The target is a YwqK family antitoxin from a Nocardia toxin-antitoxin system, possibly a single domain of it. Its site combines strands bearing acidic and aromatic side chains with an acidic loop.

Target sequence: MTETARIFSLNGDEMLRVNAEELVEADYDDKYDFYYQGQPFTGEMIETTSDGEMIGVTTYRDGVPDGPEREWYPDGSLRLEGQSKNGDPVGEWREWHPNGQISRQQRFGTGGVSLWQKHWDENGQLIWDTED

The binder is a nanobody with this starting sequence: QVQLVESGGGSVQAGGSLRLSCAASGYLFRYNVIAWFRQAPGKGDERVAVIKIRGGKTNYADSVKGRFTISQDNAKNTVYLQMNSLKPEDTALYYCASGGYGSRDEDDLNWGQGTQVTVSS

Predicted starting complex, target first:
């Protein structure tokens, strides 16, 4: 149960916000990820549980990710955050376990190239690090 | 770059089944696409199945629709290709690749070494 509305965005600007169920996902070889009403989507794509709780927001421009992205566990705790430019992840991306412990940190450079990543278990133990 | 290792190949009689695995050495990023390709003797590469890591949407070549199924187990960083009702024409070196969405990102594909599948009549 989700409606399309002009609402609050992740970066504070007014943006079209559309439930993912109302978008048309393109095929794997298309240059765009999503279409809305026949056009490459620009706005925030939201994902909700069946109970209507928001669990994801992804910012799109011209059919590809561009801007902030966040996901939450159903209890509202943060699961993932990062940002993209022109379809590529940029900068630092972070993920968390349900208990709030960081689970993954990954840094991207030019063109979305993964520069390094670190992974932790639910007890905070580092279990993988490309820099070691 | 994530390294990809294929396994599960072998010899089987026509009508049989095999399950291939494509194991990644690290986590696959949500914008990644994993594809299975095959190369038969004397033929070019054929993309037989594709899965998007985010959302799990799949696509299949006409030659394998209804017989092959691609799936993922993100906890194991592994993508599978279940091959049923195998035919001698399915004989090929099967390999997986990872990359971003869209054809423009094909230059960033990581390729595995492949696993041989041989289907005898």
């Amino acid at each position: 149960m989700t409606e399309t509305a002009r609402i609050f965005s992740l970066n504070g600007d007014e943006m079209l916000r559309v439930n993912a169920e109302e978008l048309v996902e393109a095929d794997y070889d298309d240059k765009y990820d999503f279409y809305y009403q026949g056009q490459p989507f620009t706005g925030e794509m939201i994902e909700t549980t069946s109970d209507g709780e928001m669990i994801g927001v992804t910012t799109y421009r011209d059919g590809v990710p561009d801007g902030p992205e966040r996901e939450w566990y159903p209890d509202g705790s943060l699961r993932l955050e990062g940002q993209s430019k022109n379809g590529d992840p940029v900068g630092e991306w972070r993920e968390w376990h349900p208990n709030g412990q960081i689970s993954r940190q990954q840094r991207f450079g030019t063109g979305g190239v993964s520069l390094w990543q670190k992974h932790w278990d639910e007890n905070g133990q580092l279990i993988w690090d490309t820099e070691d | 770059q994530v390294q990809l290792v294929e396994s599960g190949g072998g010899s089987v009689q026509a009508g049989g089944s095999l399950r291939l695995s494509c194991a990644a050495s690290g986590y696959l990023f949500r914008y990644n696409v994993i594809a299975w390709f095959r190369q038969a003797p004397g033929k070019g590469d054929e993309r037989v199945a594709v899965i998007k890591i985010r959302g799990g949407k799949t696509n299949y070549a006409d030659s394998v629709k209804g017989r092959f199924t691609i799936s993922q187990d993100n906890a194991k960083n592994t993508v599978y290709l279940q091959m049923n009702s195998l035919k001698p024409e399915d004989t090929a070196l099967y390999y997986c690749a990872s990359g971003g969405y869209g054809s423009r990102d094909e230059d960033d594909l990581n390729w595995g070494q492949g696993t041989q599948v041989t289907v005898s009549s």

Residues are numbered sequentially along each chain, without an antibody numbering scheme. All structures and binding changes here are computed predictions, unconfirmed by measurement.

## Variant 1

Binder Leu28 grazes the target's Arg104, Phe29 packs against its Pro89, Trp93 and Phe108, and Gly102 forms a backbone hydrogen bond with its Tyr28. If we swap in Leu28Lys, Phe29Ile and Gly102Trp, does the binder hold on any differently?

Prediction: Yes, it is expected to hold far less well.

No reliable pose emerges. Lost aromatic packing or a crowding tryptophan could be responsible, but the mutations are not separated.

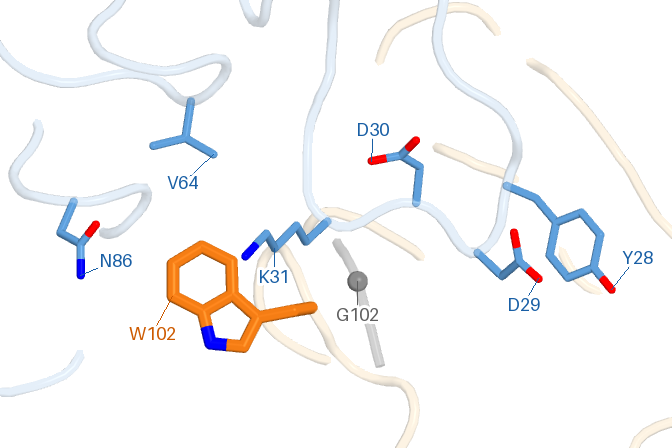
Gly102Trp near target Tyr28 and Asp29, with the old side chain gray, the new one orange and target residues blue. These views use one predicted model apiece and draw its polar contacts as dashes; some don't hold up in repeat predictions, and the text doesn't count them.

## Variant 2

Binder Lys52 forms a salt bridge with the target's Glu25, Arg54 with its Glu47 and Glu69, and Lys57 with its Asp27. Is it correct to say that Lys52Val, Arg54Gly and Lys57Arg together outperform the starting design?

Prediction: No, the modelled binding is far weaker.

The binder cannot be placed with confidence. Removing positive charges from this acidic surface is a likely cause.

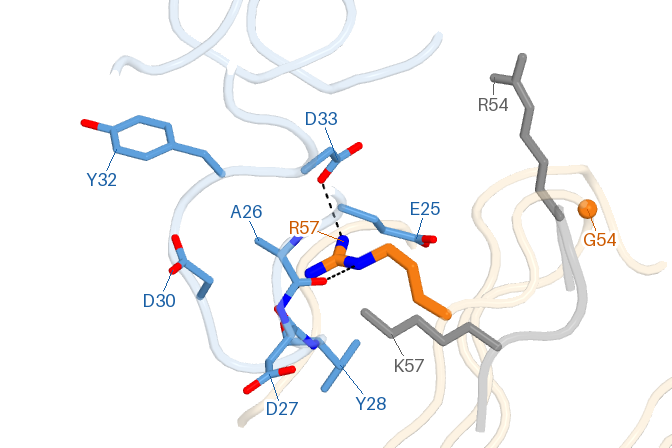
Lys57Arg and Arg54Gly, with target Glu25, Ala26 and Asp27.

## Variant 3

Binder Tyr31 packs on the target's Pro65 and Pro89 and hydrogen-bonds to its Glu69 and Ser84. Arg54 pairs with target glutamates. With Tyr31Ser and Arg54Phe, would the binder lose grip?

Prediction: Yes, its computed grip loosens greatly.

No dependable pose is found. Serine has less reach than tyrosine and phenylalanine cannot form salt bridges, so either might contribute.

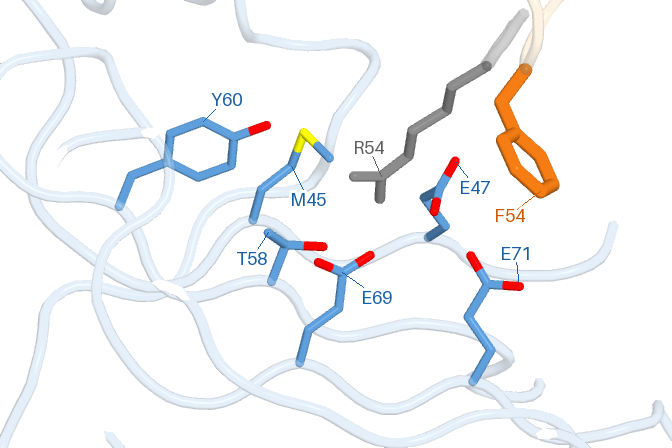
Arg54Phe, laid onto the earlier design's pose, with target Glu47 and Glu69.

## Variant 4

Besides its salt bridges, binder Arg54 hydrogen-bonds to the target's Thr58. Does Arg54Gln alone change the hold?

Prediction: Yes, the modelled hold weakens.

Gln54 only brushes the target's Glu69 and Glu71. A shorter, neutral side chain apparently cannot replace arginine among these carboxylates.

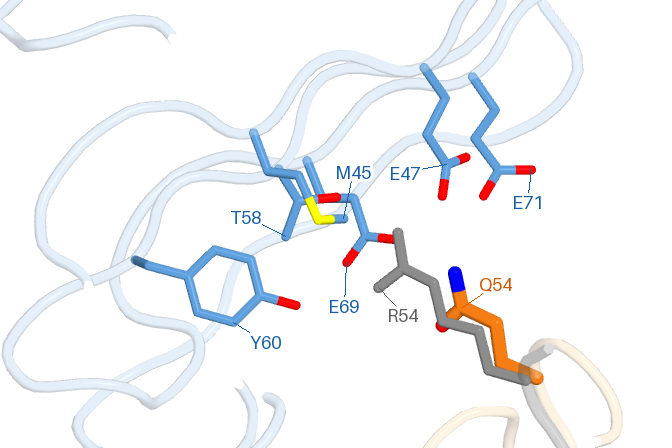
Arg54Gln, with target Glu47, Glu69 and Glu71.

## Variant 5

Binder Tyr31 lies against the target's Pro65 and Pro89 and bonds to its Glu69 and Ser84. Does Tyr31Ser alone outperform the starting design?

Prediction: No, the predicted binding is on par, and the starting design is kept.

Ser31 makes no lasting contact and the pose shifts. Binder Phe29 leaves the target's Pro89 and Trp93, while binder Tyr27 gains packing on Trp93 and Glu95, perhaps compensating. This points to Arg54Phe as the main liability in variant 3.

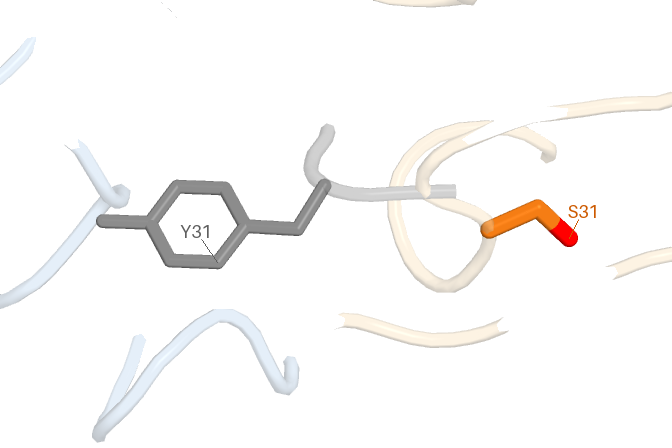
Tyr31Ser, with the old binder laid onto the new pose and no target residue close enough to draw.

## Variant 6

Binder Arg54 bridges the target's Glu47 and Glu69. If Arg54Tyr were made, would the grip loosen?

Prediction: Yes, a looser grip is expected.

The pose is uncertain. Tyrosine can donate a hydrogen bond, but probably lacks the charge this position needs.

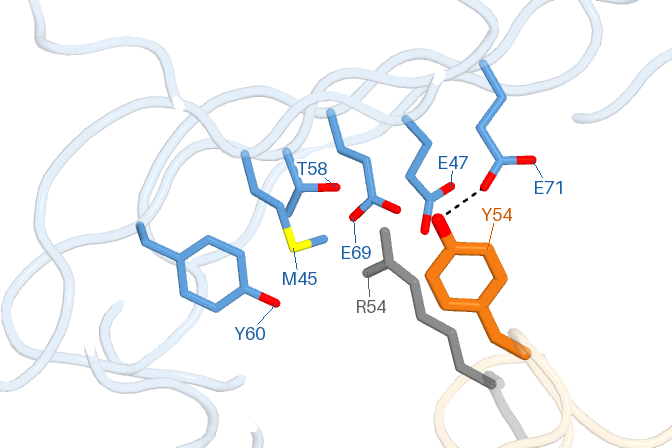
Arg54Tyr, with target Glu47, Thr58 and Glu69.

## Variant 7

Binder Gly26 skims the target's Trp128, and Gly102 bonds backbone to backbone with its Tyr28. Do Gly26Glu and Gly102Arg change the hold?

Prediction: Yes, it is predicted to hold better, and this becomes the best design so far.

In a shifted pose, Glu26 hydrogen-bonds to the target's Gln117, while Arg102 forms a salt bridge with its Asp33 and packs on its Val64. Both add side-chain contacts that glycine cannot, and either may explain the gain.

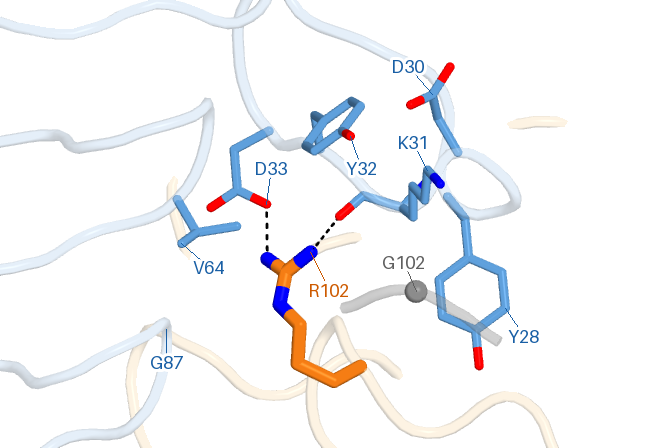
Gly102Arg, with target Asp33 and Val64.

## Variant 8

The target's Tyr28 is packed by binder Val33, grazed by Gly100 and hydrogen-bonded by the backbone of Ser103. Do Val33Phe, Gly100Ala and Ser103Asp outperform the best design so far?

Prediction: No, the variant underperforms in the model.

Phe33 still packs on the target's Tyr28, but Ala100 and Asp103 make no stable contact. The pose moves, and binder Lys57 loses its salt bridge to target Asp27. Extra bulk or negative charge may suit this acidic loop poorly.

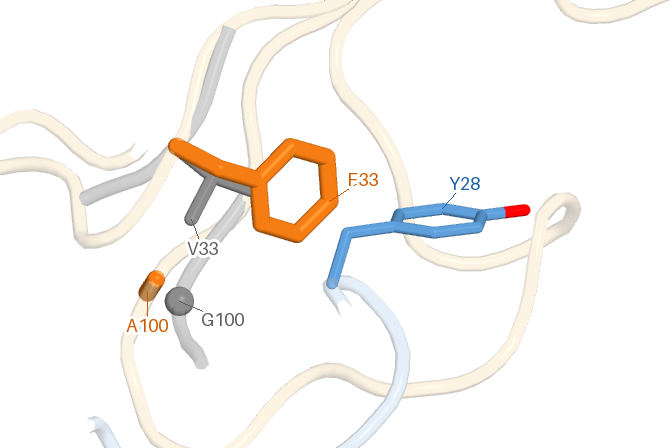
Val33Phe and Gly100Ala near target Tyr28, with the old binder laid onto the new pose.

## Variant 9

Binder Glu26 hydrogen-bonds to the target's Gln117, and Phe29 rests on its Pro89, Trp93 and Phe108. Would Glu26Leu with Phe29Tyr lose grip?

Prediction: Yes, the predicted grip is far looser.

No convincing pose results. Leucine cannot keep the side-chain hydrogen bond, and tyrosine brings a hydroxyl to a hydrophobic patch. Either could be costly.

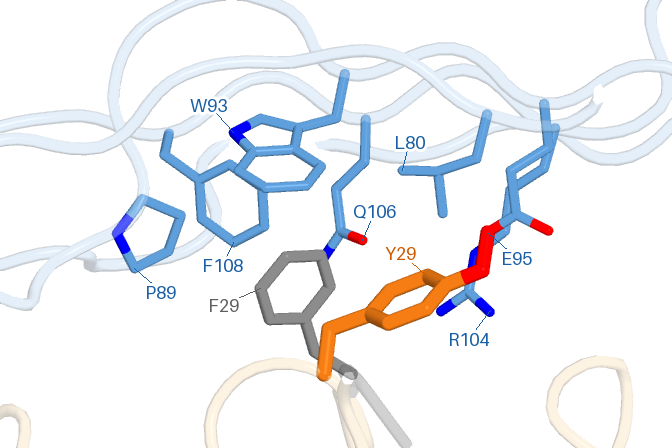
Phe29Tyr, with target Pro89, Trp93 and Phe108.

## Variant 10

Binder Tyr31 now packs on the target's Pro65 and hydrogen-bonds to its Glu69, while Ile53 and Gly55 have no regular contact. If we swap in Tyr31Arg, Ile53Thr and Gly55Phe, does the hold change?

Prediction: Yes, the computed hold is far stronger, making this the best design so far.

Arg31 keeps the target's Pro65, forms a salt bridge with Glu69 and hydrogen-bonds to Ser84, while binder Arg54 gives up Glu69. Phe55 covers the target's Glu25, Phe34, Met45 and Glu47, and Thr53 stays uninvolved. Charge pairing and new packing probably help, though their shares are unknown.

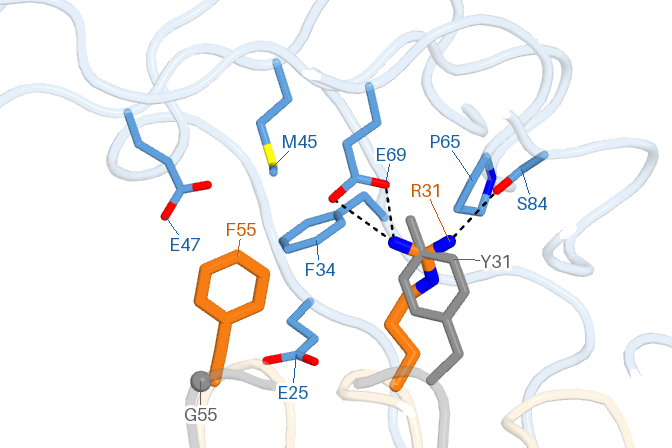
Tyr31Arg and Gly55Phe, with target Phe34, Met45, Glu69 and Ser84.

## Variant 11

Binder Phe55 covers the patch around the target's Phe34, Lys57 lies along its Glu25 to Asp27, and Arg102 now only grazes loop residues such as its Lys31 and Asp88. Do Phe55His, Lys57Tyr and Arg102His outperform the best design so far?

Prediction: No, binding is expected to be much weaker.

The model finds no trustworthy pose. Reduced hydrophobic packing and lost positive charge are both plausible causes.

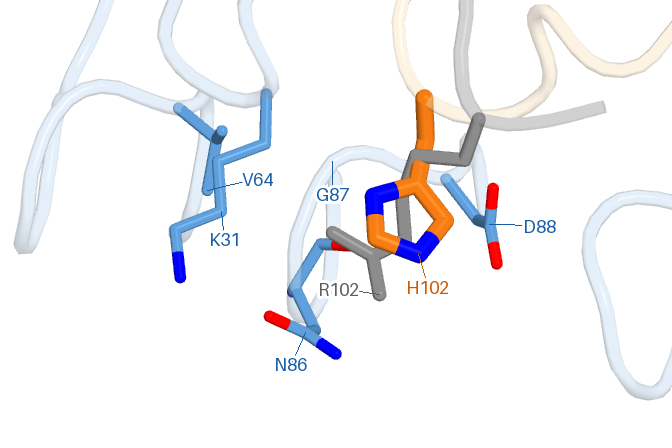
Arg102His, with target Lys31, Val64 and Asp88.

## Variant 12

Binder Arg54 now pairs with the target's Glu47 and Glu71. Would Arg54Ser loosen the grip?

Prediction: Yes, the modelled grip drops sharply.

No pose is well supported. Like every replacement tried here, serine is uncharged, suggesting that the salt bridges matter even with Arg31 present.

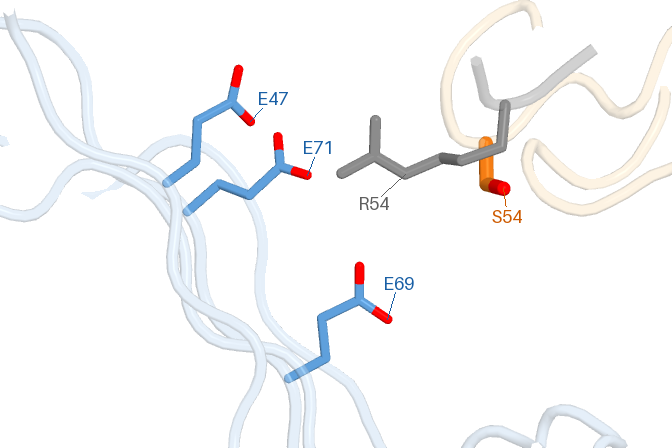
Arg54Ser, with target Glu47, Glu69 and Glu71.

## Variant 13

Binder Tyr27 hydrogen-bonds to the target's Arg104 and packs on it and Gln117. The binder's own Arg104 bonds to the backbone of target Tyr28. Do the binder mutations Tyr27Leu and Arg104Lys alter the hold?

Prediction: Yes, a weaker hold is predicted.

Leu27 keeps only packing on the target's Arg104, and Lys104 has no persistent contact. The pose shifts, pulling binder Arg30 from the target's Glu69 and Leu80. Both new side chains offer less hydrogen bonding, which may explain the loss.

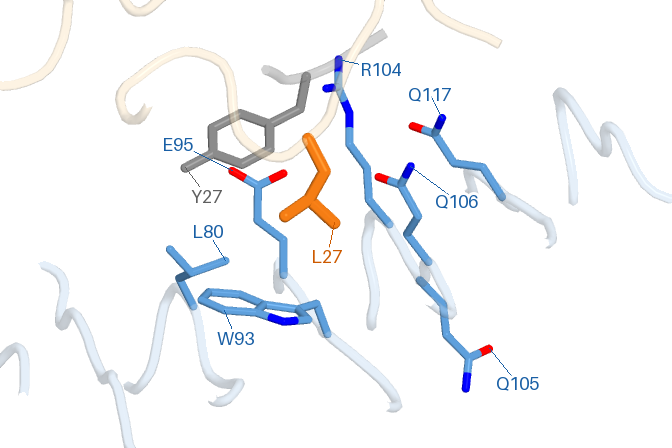
Tyr27Leu near target Arg104 and Gln117, with the old binder laid onto the new pose.

## Variant 14

Binder Arg31 engages the target's Pro65, Glu69 and Ser84, and Val33 lightly touches its Tyr28. Do Arg31Tyr and Val33Pro outperform the best design so far?

Prediction: No, the computed binding falls far short.

Tyr31 retains the target's Pro65 and hydrogen-bonds to Glu69, but the salt bridge and the Ser84 bond go. Pro33 still just brushes target Tyr28, and binder Lys52 loses the target's Glu25 and Ala26. The lost charge or a backbone distorted by proline could be responsible.

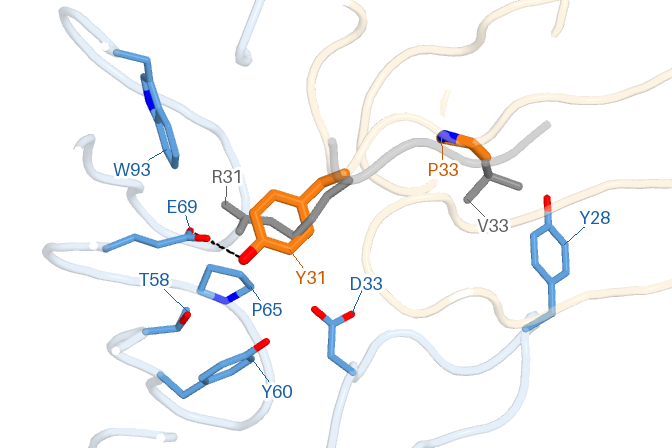
Arg31Tyr and Val33Pro, with target Tyr28, Pro65 and Glu69.

## Variant 15

Binder Leu109, in CDR3, has no consistent contact with the target. If Leu109Trp were made, would the binder lose grip?

Prediction: No, its grip is expected to tighten, and this becomes the best design so far.

Trp109 also stays off the target, though binder Arg102 gains a hydrogen bond to the backbone of target Lys31. Direct contacts do not explain the gain; tryptophan may steady the loop.

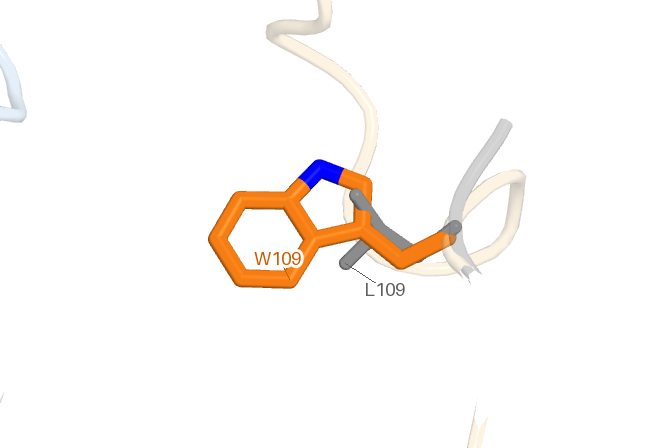
Leu109Trp, with no target residue close enough to draw.

## Variant 16

Binder Tyr27 packs on the target's Arg104, Gln117 and His119 and hydrogen-bonds to the first two. Tyr101 packs on the target's Asp33. Do Tyr27Leu and Tyr101His change the hold?

Prediction: Yes, the modelled hold is far weaker.

Leu27 keeps backbone hydrogen bonds and some packing but no longer packs on the target's Gln117, and His101 loses Asp33. The larger tyrosine side chains probably fit better, though neither mutation is tested alone.

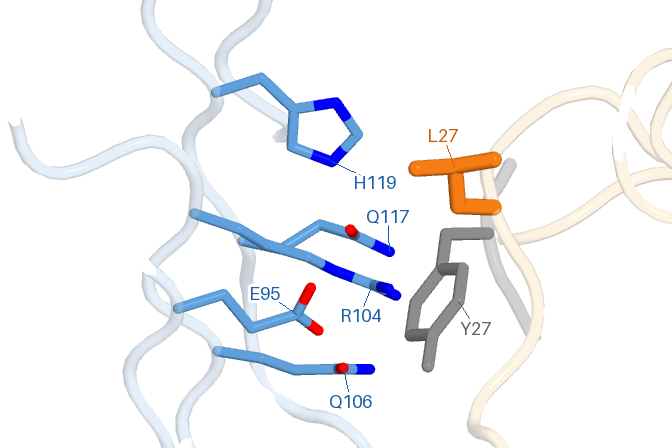
Tyr27Leu, with target Arg104, Gln117 and His119.

## What the target favors

The best design overall is variant 15, carrying Gly26Glu, Tyr31Arg, Ile53Thr, Gly55Phe, Gly102Arg and Leu109Trp. It has a confidently modelled interface and is predicted to bind far better than the starting design.

Final sequence: QVQLVESGGGSVQAGGSLRLSCAASEYLFRRNVIAWFRQAPGKGDERVAVIKTRFGKTNYADSVKGRFTISQDNAKNTVYLQMNSLKPEDTALYYCASGGYRSRDEDDWNWGQGTQVTVSS

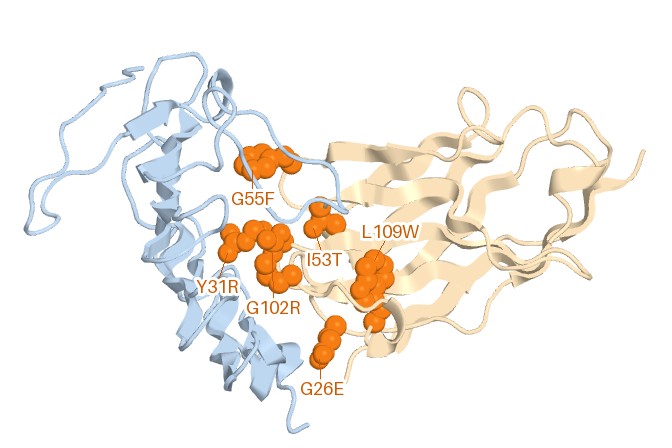
The final complex, with the target pale blue, the binder pale orange and side chains that differ from the start as orange spheres.

The predictions favor long, positive side chains facing the target's acids. The clearest case is binder Arg54, against target Glu47 and Glu71. Binder Arg30 and Arg31 meet the target's Glu69, while Lys52, Lys57 and Arg102 pair with its Glu25, Asp27 and Asp33, respectively.

They also favor aromatic packing, although the evidence comes from combined mutations. Binder Phe29 sits on the target's Pro89, Trp93 and Phe108, Phe55 on its Phe34 and Met45, Tyr27 on its Arg104 and His119, and Tyr101 on its Asp33. Binder Val33, Arg47, Val50 and Asn59 surround the target's Tyr28, and tryptophan at binder position 109 seems to help indirectly.

Above all, the predictions argue against uncharged residues at binder position 54. Less certainly, they discourage replacing the contacting aromatics, or adding bulk, proline or negative charge beside the target's Tyr28 loop.